The starting design is a 66-residue helical minibinder that rests its second and third helices against strands of a bacterial uridine kinase.

Target sequence: MTSFEALVSKIERIAKNKPHIIIGITGFGGSGKSHITNRLRDHFGINDNQIVRIDNLYGPNPKGPSIFDQSDWNLIEHILENSSAGKRIRYQGKDHKGKVLYFDEDLPKIVIFEGIRLLQPKFSQYFDISVWIDCPQDFAIERAKARDRSQGEDEETVGGWDTDWGPKDKKYFDTYRPDQLANFIYKDYQ

Starting binder: MARRRNRRFTAEDLREIARLFDELGGDLLATHRAMEDRLGEDELMRAFRAFFRHLDNGEPFTLPPR

Co-folded model of the target and the binder:
């Protein structure tokens, strides 16, 4: 049984017991967070705008030195609180270019949050299922570089995986041990 | 009308956002665009976040303390 099949089975079991369940999916940059999320979306028939993607929630100072500066964690917590309370998915997001995004959707039965840094002790109570993608960081970084090159990024930008994003991912991992917080380890990273 | 880039939003701004939201059929992006000349971009984003708290919780619009 693949990790995907096991995750689907766990989702189905837990969803029977609650009107809404909340799933958090995280991993190193390049580990396949979006791919796994999109497979779940398609399997369960979830509207893409009903998925809360951390990459649509850029913070006010995203290039700051903290591992938490890229994203708006106060807003993310608010969205988690609303989802836990059964309220609509309604928020104002921002992408990496600063473009304003609006989301206003019915709360689905299966609420997926996907992105970096998502597993933290203070958010553990929100997730019915918390997924860590068990992908070696070196493999994830090479995949992220390949993806960025295929999208037309220059080598200075691609080098940011070695000098900025990768080190921040490792600092997050070493500090918070999301692999120990997760209640599901996704092992099929290829 | 003069644009005030550093002006803080007020309860009146929230009431205008609410009025435009209703007039524009609940279209958040259209409402945002209609307000762009009234507030600087960062302040307008903050005003919309306050407006969402009203929509989510039914809270009345009040002038924030200074």
């Amino acid at each position: 049984m693949t990790s995907f099949e096991a995750l689907v089975s766990k989702i189905e079991r837990i969803a029977k017991n609650k009107p809404h369940i909340i799933i958090g999916i995280t991993g190193f940059g390049g580990s396949g967070k979006s791919h796994i999320t999109n497979r779940l979306r398609d399997h369960f028939g979830i509207n893409d705008n009903q998925i809360v993607r951390i990459d649509n929630l850029y913070g006010p100072n995203p290039k700051g030195p903290s591992i938490f500066d890229q994203s708006d964690w106060n807003l993310i917590e608010h969205i988690l609180e609303n989802s836990s309370a059964g309220k609509r998915i309604r928020y104002q997001g921002k992408d990496h270019k600063g473009k304003v995004l609006y989301f206003d959707e019915d709360l689905p039965k299966i609420v997926i949050f996907e992105g970096i840094r998502l597993l933290q002790p203070k958010f553990s109570q929100y997730f019915d299922i918390s997924v860590w993608i068990d992908c070696p960081q070196d493999f994830a970084i090479e995949r992220a570089k390949a993806r960025d090159r295929s999208q037309g990024e220059d080598e200075e930008t691609v080098g940011g995986w070695d000098t900025d994003w990768g080190p921040k991912d490792k600092k997050y991992f070493d500090t918070y041990r999301p692999d120990q917080l997760a209640n599901f380890i996704y092992k099929d990273y290829q | 009308m003069a644009r005030r880039r550093n002006r803080r939003f007020t309860a009146e701004d929230l009431r205008e956002i609410a009025r435009l939201f209703d007039e524009l059929g609940g279209d958040l992006l259209a409402t945002h665009r209609a307000m762009e000349d009234r507030l600087g971009e960062d302040e307008l984003m903050r005003a919309f976040r306050a407006f969402f708290r009203h929509l989510d919780n039914g809270e009345p619009f009040t002038l924030p303390p200074r």

All structures and binding outcomes here come from computation, and none has been measured.

Binder residues Leu28, Leu29, His32, Phe48 and Phe52 gather around the target's Tyr102, while binder Met45 lies over target Gln92, Lys94 and Val100. Along helix 3, the binder's Arg49, Arg53, Asp56 and Asn57 add polar contacts. Each variant is built on, and compared with, the best design so far, called the template.

## Variant 1: Leu55Gln

Leu55, in binder helix 3, leans against the target's Arg90. With glutamine there, predicted affinity falls. The variant has no reliable placement on the target, so its contacts cannot be read, but leucine plausibly suits the hydrocarbon stretch of arginine better than a polar amide does.

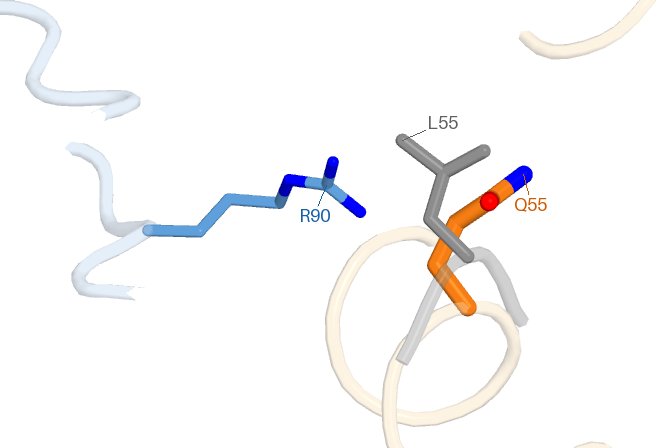
Leu55Gln beside target Arg90, with the old side chain in gray, the new one in orange and the target in blue. The close-ups each come from a single predicted structure, whose polar contacts are dashed; some don't hold up in repeat predictions, and the text doesn't count them.

## Variant 2: Arg49Ala + Asn57Asp

In helix 3, Arg49 forms a salt bridge with target Asp72, and Asn57 hydrogen-bonds to target Lys87. The pair of swaps is predicted to be deleterious, and the binding mode becomes uncertain. Alanine cannot keep the salt bridge, which may be the cost, though neither swap is tested alone here.

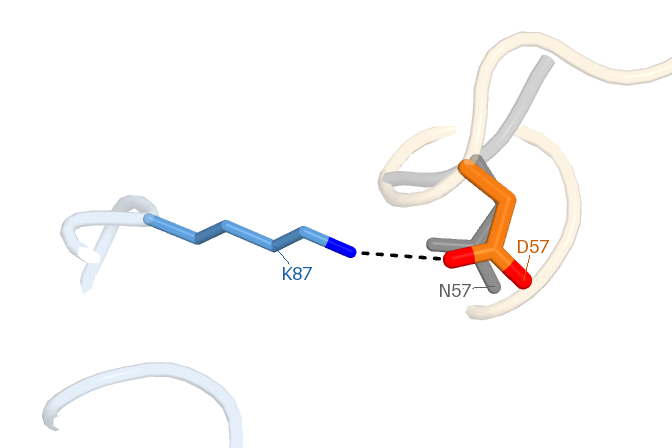
The Asn57Asp swap next to target Lys87.

## Variant 3: Leu29Ala

Leu29 reaches from helix 2 to the target's Tyr102. Trimmed to alanine, the design is predicted to bind worse and lacks a dependable pose. A methyl group probably covers too little of the aromatic ring. The starting design remains the template.

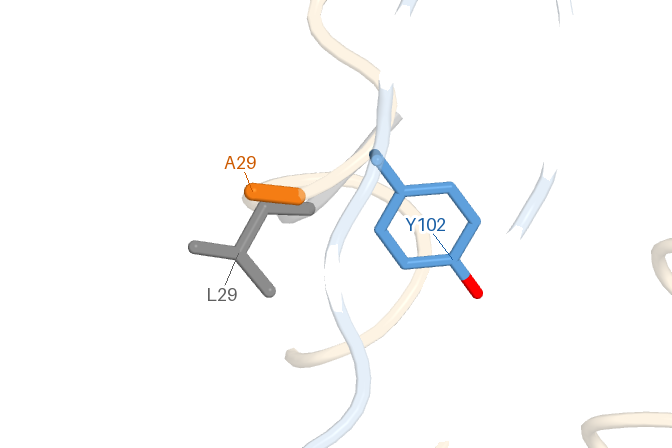
Leu29Ala shown with target Tyr102.

## Variant 4: Asn57Asp + Leu63Pro

Asn57 is the hydrogen-bond partner of target Lys87, while Leu63 lies in a binder loop without lasting target contact. Predicted affinity rises, and both swaps enter the template.

Asp57 now makes a salt bridge with Lys87, and Pro63 stays off the interface. Giving the lysine a charged partner is an attractive explanation, but proline could also help by stiffening its loop, so the credit cannot be divided.

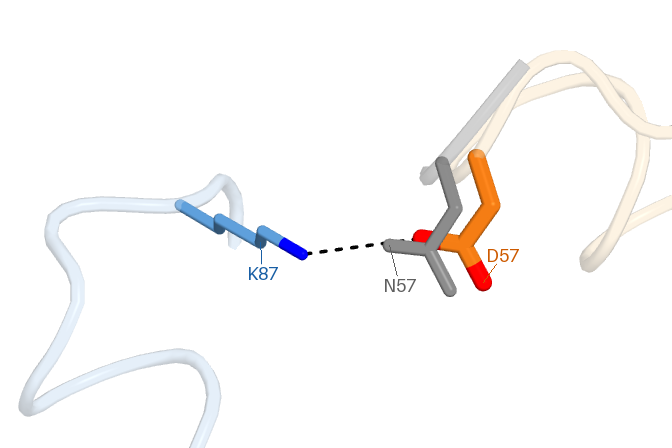
Asn57Asp and the target's Lys87.

## Variant 5: Arg3Glu + Phe9Pro + Arg49Ala

Arg3 and Phe9 are loop residues with no persistent hold on the target, and in this template Arg49 only grazes target Gln92. The combination is predicted to be severely damaging. No trustworthy complex emerges, and the old contacts do not explain so large a loss. The charge reversal or the proline may disturb the binder itself.

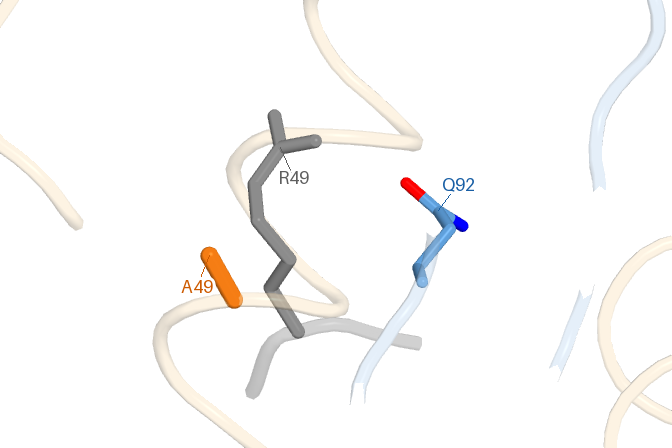
Arg49Ala near target Gln92.

## Variant 6: Phe48Tyr + Phe52Ile

Both of these helix 3 rings press on target Tyr102, and Phe52 also covers target Arg90, Tyr91 and Gln92. Predicted affinity falls sharply, leaving the pose unresolved. Branched isoleucine probably cannot replace a broad, flat ring, and the new hydroxyl at 48 may be awkward in a packed site. Either could be responsible.

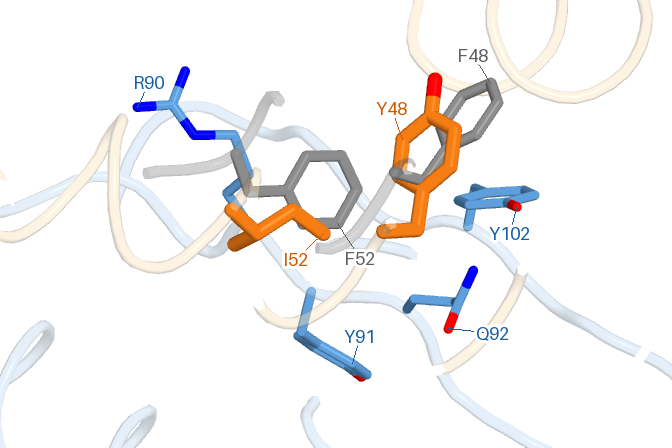
Phe48Tyr + Phe52Ile with target Arg90, Tyr91, Gln92 and Tyr102.

## Variant 7: Phe21Tyr + Leu29Phe + Phe52His

Phe21 in helix 1 brushes target Asp104, Leu29 meets target Tyr102, and Phe52 spans the strand surface from Arg90 to Tyr102. This variant is predicted to bind far worse and cannot be placed with confidence. Histidine keeps a ring at 52 but is smaller and more polar, while phenylalanine at 29 may crowd its neighbors.

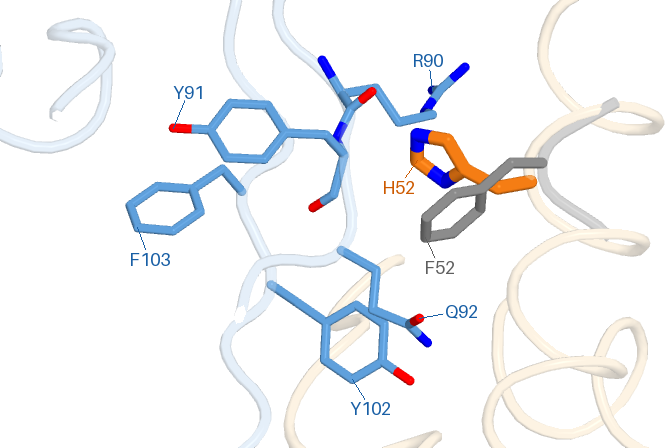
Phe52His, with the variant laid onto the template's pose, among target Arg90, Tyr91, Gln92, Tyr102 and Phe103.

## Variant 8: Arg49Ala

Here Arg49, which only skims target Gln92, is changed by itself. The swap is predicted to be harmful, and no clear binding mode remains. So light a contact hardly accounts for that. In this template the arginine may contribute through its charge or by steadying the binder.

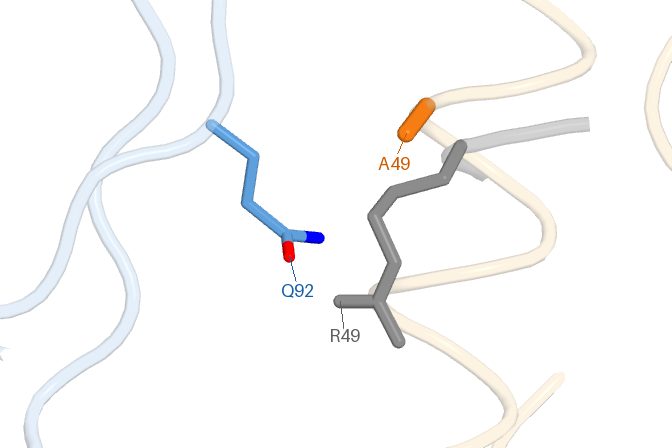
The single swap Arg49Ala beside target Gln92.

## Variant 9: Phe21Tyr + Leu28Ala + Arg49Ala

Leu28 in helix 2 sits against target Tyr102 and Asp104, while Phe21 and Arg49 lightly touch target Asp104 and Gln92, respectively. Together the swaps are predicted to be neutral, so the template is unchanged.

Tyr21 hydrogen-bonds to Asp104, Ala28 keeps contact with Tyr102, and Ala49 just reaches Gln92. Elsewhere, binder Asp42 gains a salt bridge with target Lys94, Arg53 settles against target His78, and Phe52 loses Gln92. Since Arg49Ala alone is predicted to hurt this template, the other two swaps appear to compensate.

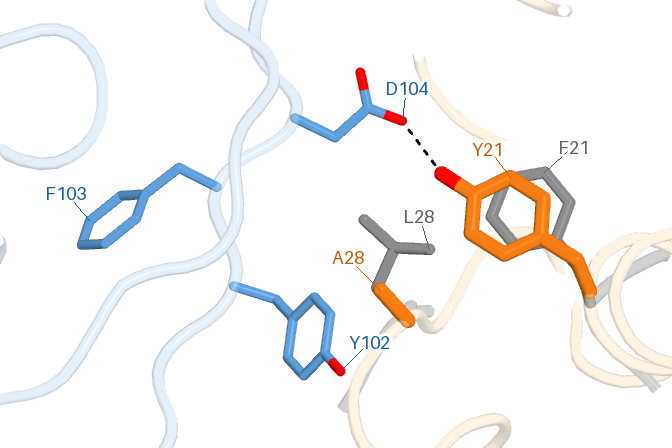
Phe21Tyr + Leu28Ala with target Tyr102, Phe103 and Asp104.

## Variant 10: Leu29Met + Phe52Gln

Leu29 and Phe52 both contact target Tyr102, with Phe52 extending over target Arg90, Tyr91 and Gln92. These swaps are predicted to be strongly deleterious, and the binder finds no convincing position. Every replacement of Phe52 so far accompanies a large predicted loss, which suggests that its nonpolar ring matters, although other swaps are always present.

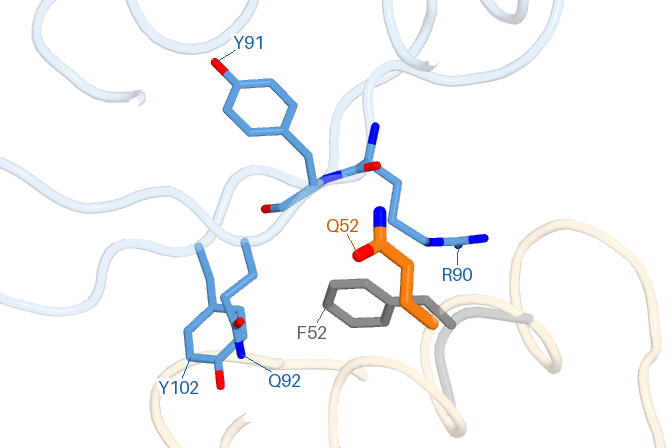
Phe52Gln, superimposed on the template's pose, with target Arg90, Tyr91, Gln92 and Tyr102.

## Variant 11: Phe21Tyr + Leu28Ala + Thr31Val

Phe21 lies at the edge of target Asp104, Leu28 touches both Asp104 and Tyr102, and Thr31 in helix 2 has no regular target partner. The set is predicted to be beneficial and becomes the template.

Tyr21 again hydrogen-bonds to Asp104, and Ala28 stays on Tyr102. Binder Arg53 gains packing against target His78, while His32 loses target Val100 and Phe52 loses target Gln92. Shortening residue 28 may give the tyrosine hydroxyl room to reach the carboxylate. Val31 remains off the target, but valine is more hydrophobic than threonine and could firm up the binder's fold.

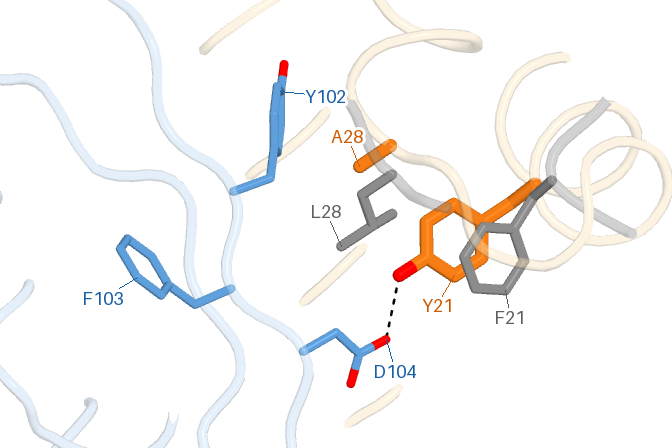
Leu28Ala and Phe21Tyr alongside target Tyr102, Phe103 and Asp104.

## Variant 12: Ala28Tyr + Arg53Thr + Asp56Glu

Ala28 contacts target Tyr102, and Arg53 lies along target His78. Asp56 hydrogen-bonds to target Asn82, makes a backbone hydrogen bond with Lys87 and forms a salt bridge with Arg90. Predicted affinity falls steeply, with no credible pose to inspect. Glutamate keeps the charge but may overshoot this polar network. A bulky tyrosine at 28 or a short threonine at 53 could equally be at fault.

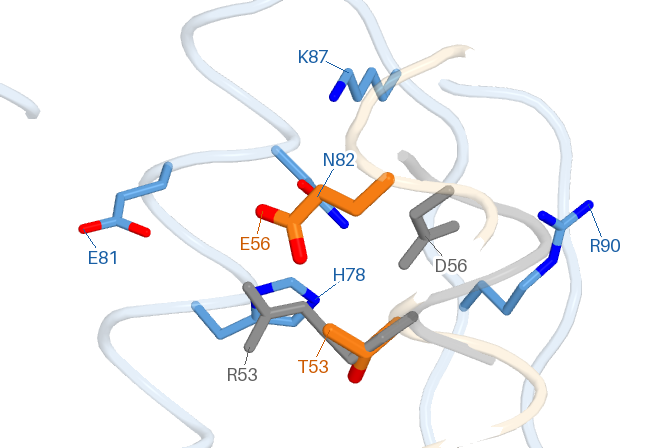
Arg53Thr + Asp56Glu, overlaid on the template's pose, with target His78, Glu81, Asn82, Lys87 and Arg90.

## Variant 13: Leu55Trp + Asp57Gln

Leu55 rests on target Arg90, and Asp57 pairs with target Lys87. The double swap is predicted to be very harmful, and its placement is unreliable. Neutral glutamine cannot form the salt bridge, and tryptophan may be too large for the space beside Arg90.

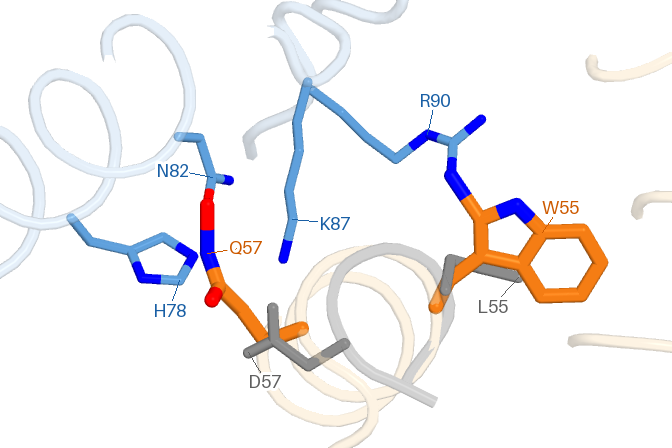
Leu55Trp + Asp57Gln with target His78, Asn82, Lys87 and Arg90.

## Variant 14: Arg49Ala

In the current template, Arg49 once more forms a salt bridge with target Asp72. With alanine in its place, the design is predicted to bind far better, and the swap is carried forward.

Ala49 makes only glancing contact with target Gln92. However, binder His32 regains target Val100, and binder Glu41 both touches Val100 and forms a salt bridge with target Lys94. Removing the long side chain may let this version of the binder seat more closely on the strands.

The same swap is predicted to be harmful in variant 8, so the benefit evidently depends on the changes at 21, 28 and 31. Variant 9 differs from this design only in keeping Thr31, which points to a real, probably indirect, role for Val31.

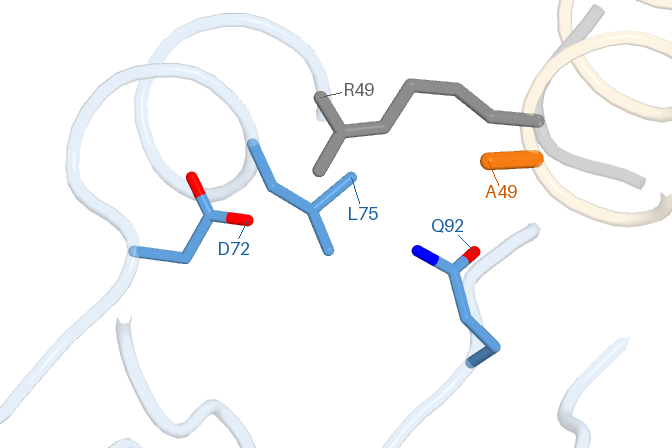
Arg49Ala with target Asp72, Leu75 and Gln92.

## Variant 15: Arg46Phe

Arg46 is in helix 3 and has no sustained contact with the target. Phenylalanine here is predicted to be highly damaging. It does not engage the target either, so contacts leave the result unexplained. Trading a charge for a hydrophobic ring might upset the binder's own structure.

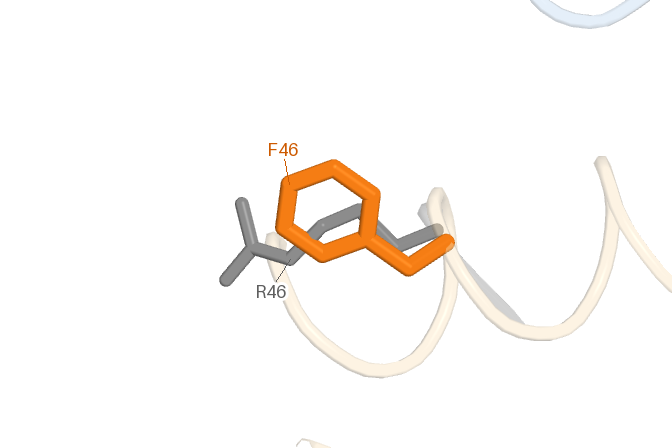
Arg46Phe, with no target residue near enough to draw.

## Variant 16: Leu14Val

Leu14 belongs to helix 1, away from the interface. The swap is predicted to be tolerated, with no clear gain, and the template keeps leucine. Val14 also stays clear of the target, and a smaller hydrophobic residue seems to serve about as well.

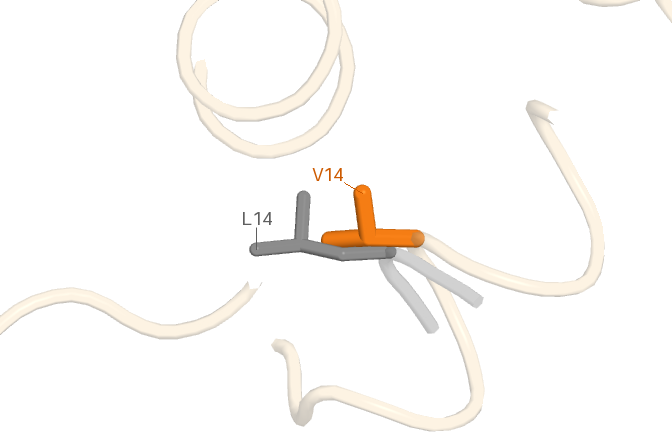
Leu14Val, with no target residue within drawing range.

## The final design

The best design is variant 14, carrying Phe21Tyr + Leu28Ala + Thr31Val + Arg49Ala + Asn57Asp + Leu63Pro. It is predicted to bind far better than the start, with a confidently modelled interface.

Final binder: MARRRNRRFTAEDLREIARLYDELGGDALAVHRAMEDRLGEDELMRAFAAFFRHLDDGEPFTPPPR

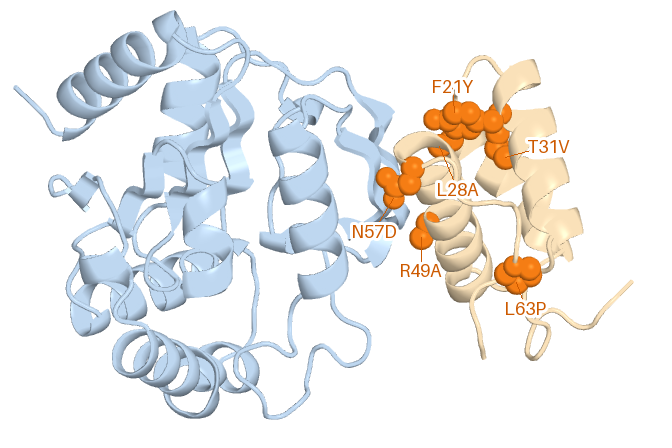
The whole final complex, with the target pale blue, the binder pale orange and the side chains that differ from the start as orange spheres.

Against this target, the predictions favor a largely nonpolar cradle around its Tyr102. The binder supplies phenylalanines at 48 and 52, a small Ala28 and a hydrogen-bonding His32. On either side, Met45 covers target Gln92, Gly93, Lys94 and Val100, and Leu55 offers an aliphatic surface to target Arg90.

Around that center, they favor matched polar partners: Tyr21 for target Asp104, Glu41 and Asp42 for target Lys94, Arg53 against target His78, and Asp57 for target Lys87. The short acid Asp56 ties together target His78, Asn82, Lys87 and Arg90. Alanine at 49 is favored only once Tyr21, Ala28 and Val31 are in place.

The predictions disfavor glutamine at 55, alanine at 29 and phenylalanine at 46. On the less direct evidence of combined swaps, they also argue against replacing Phe52, lengthening Asp56, neutralizing Asp57, or putting large aromatic side chains at 28 or 55.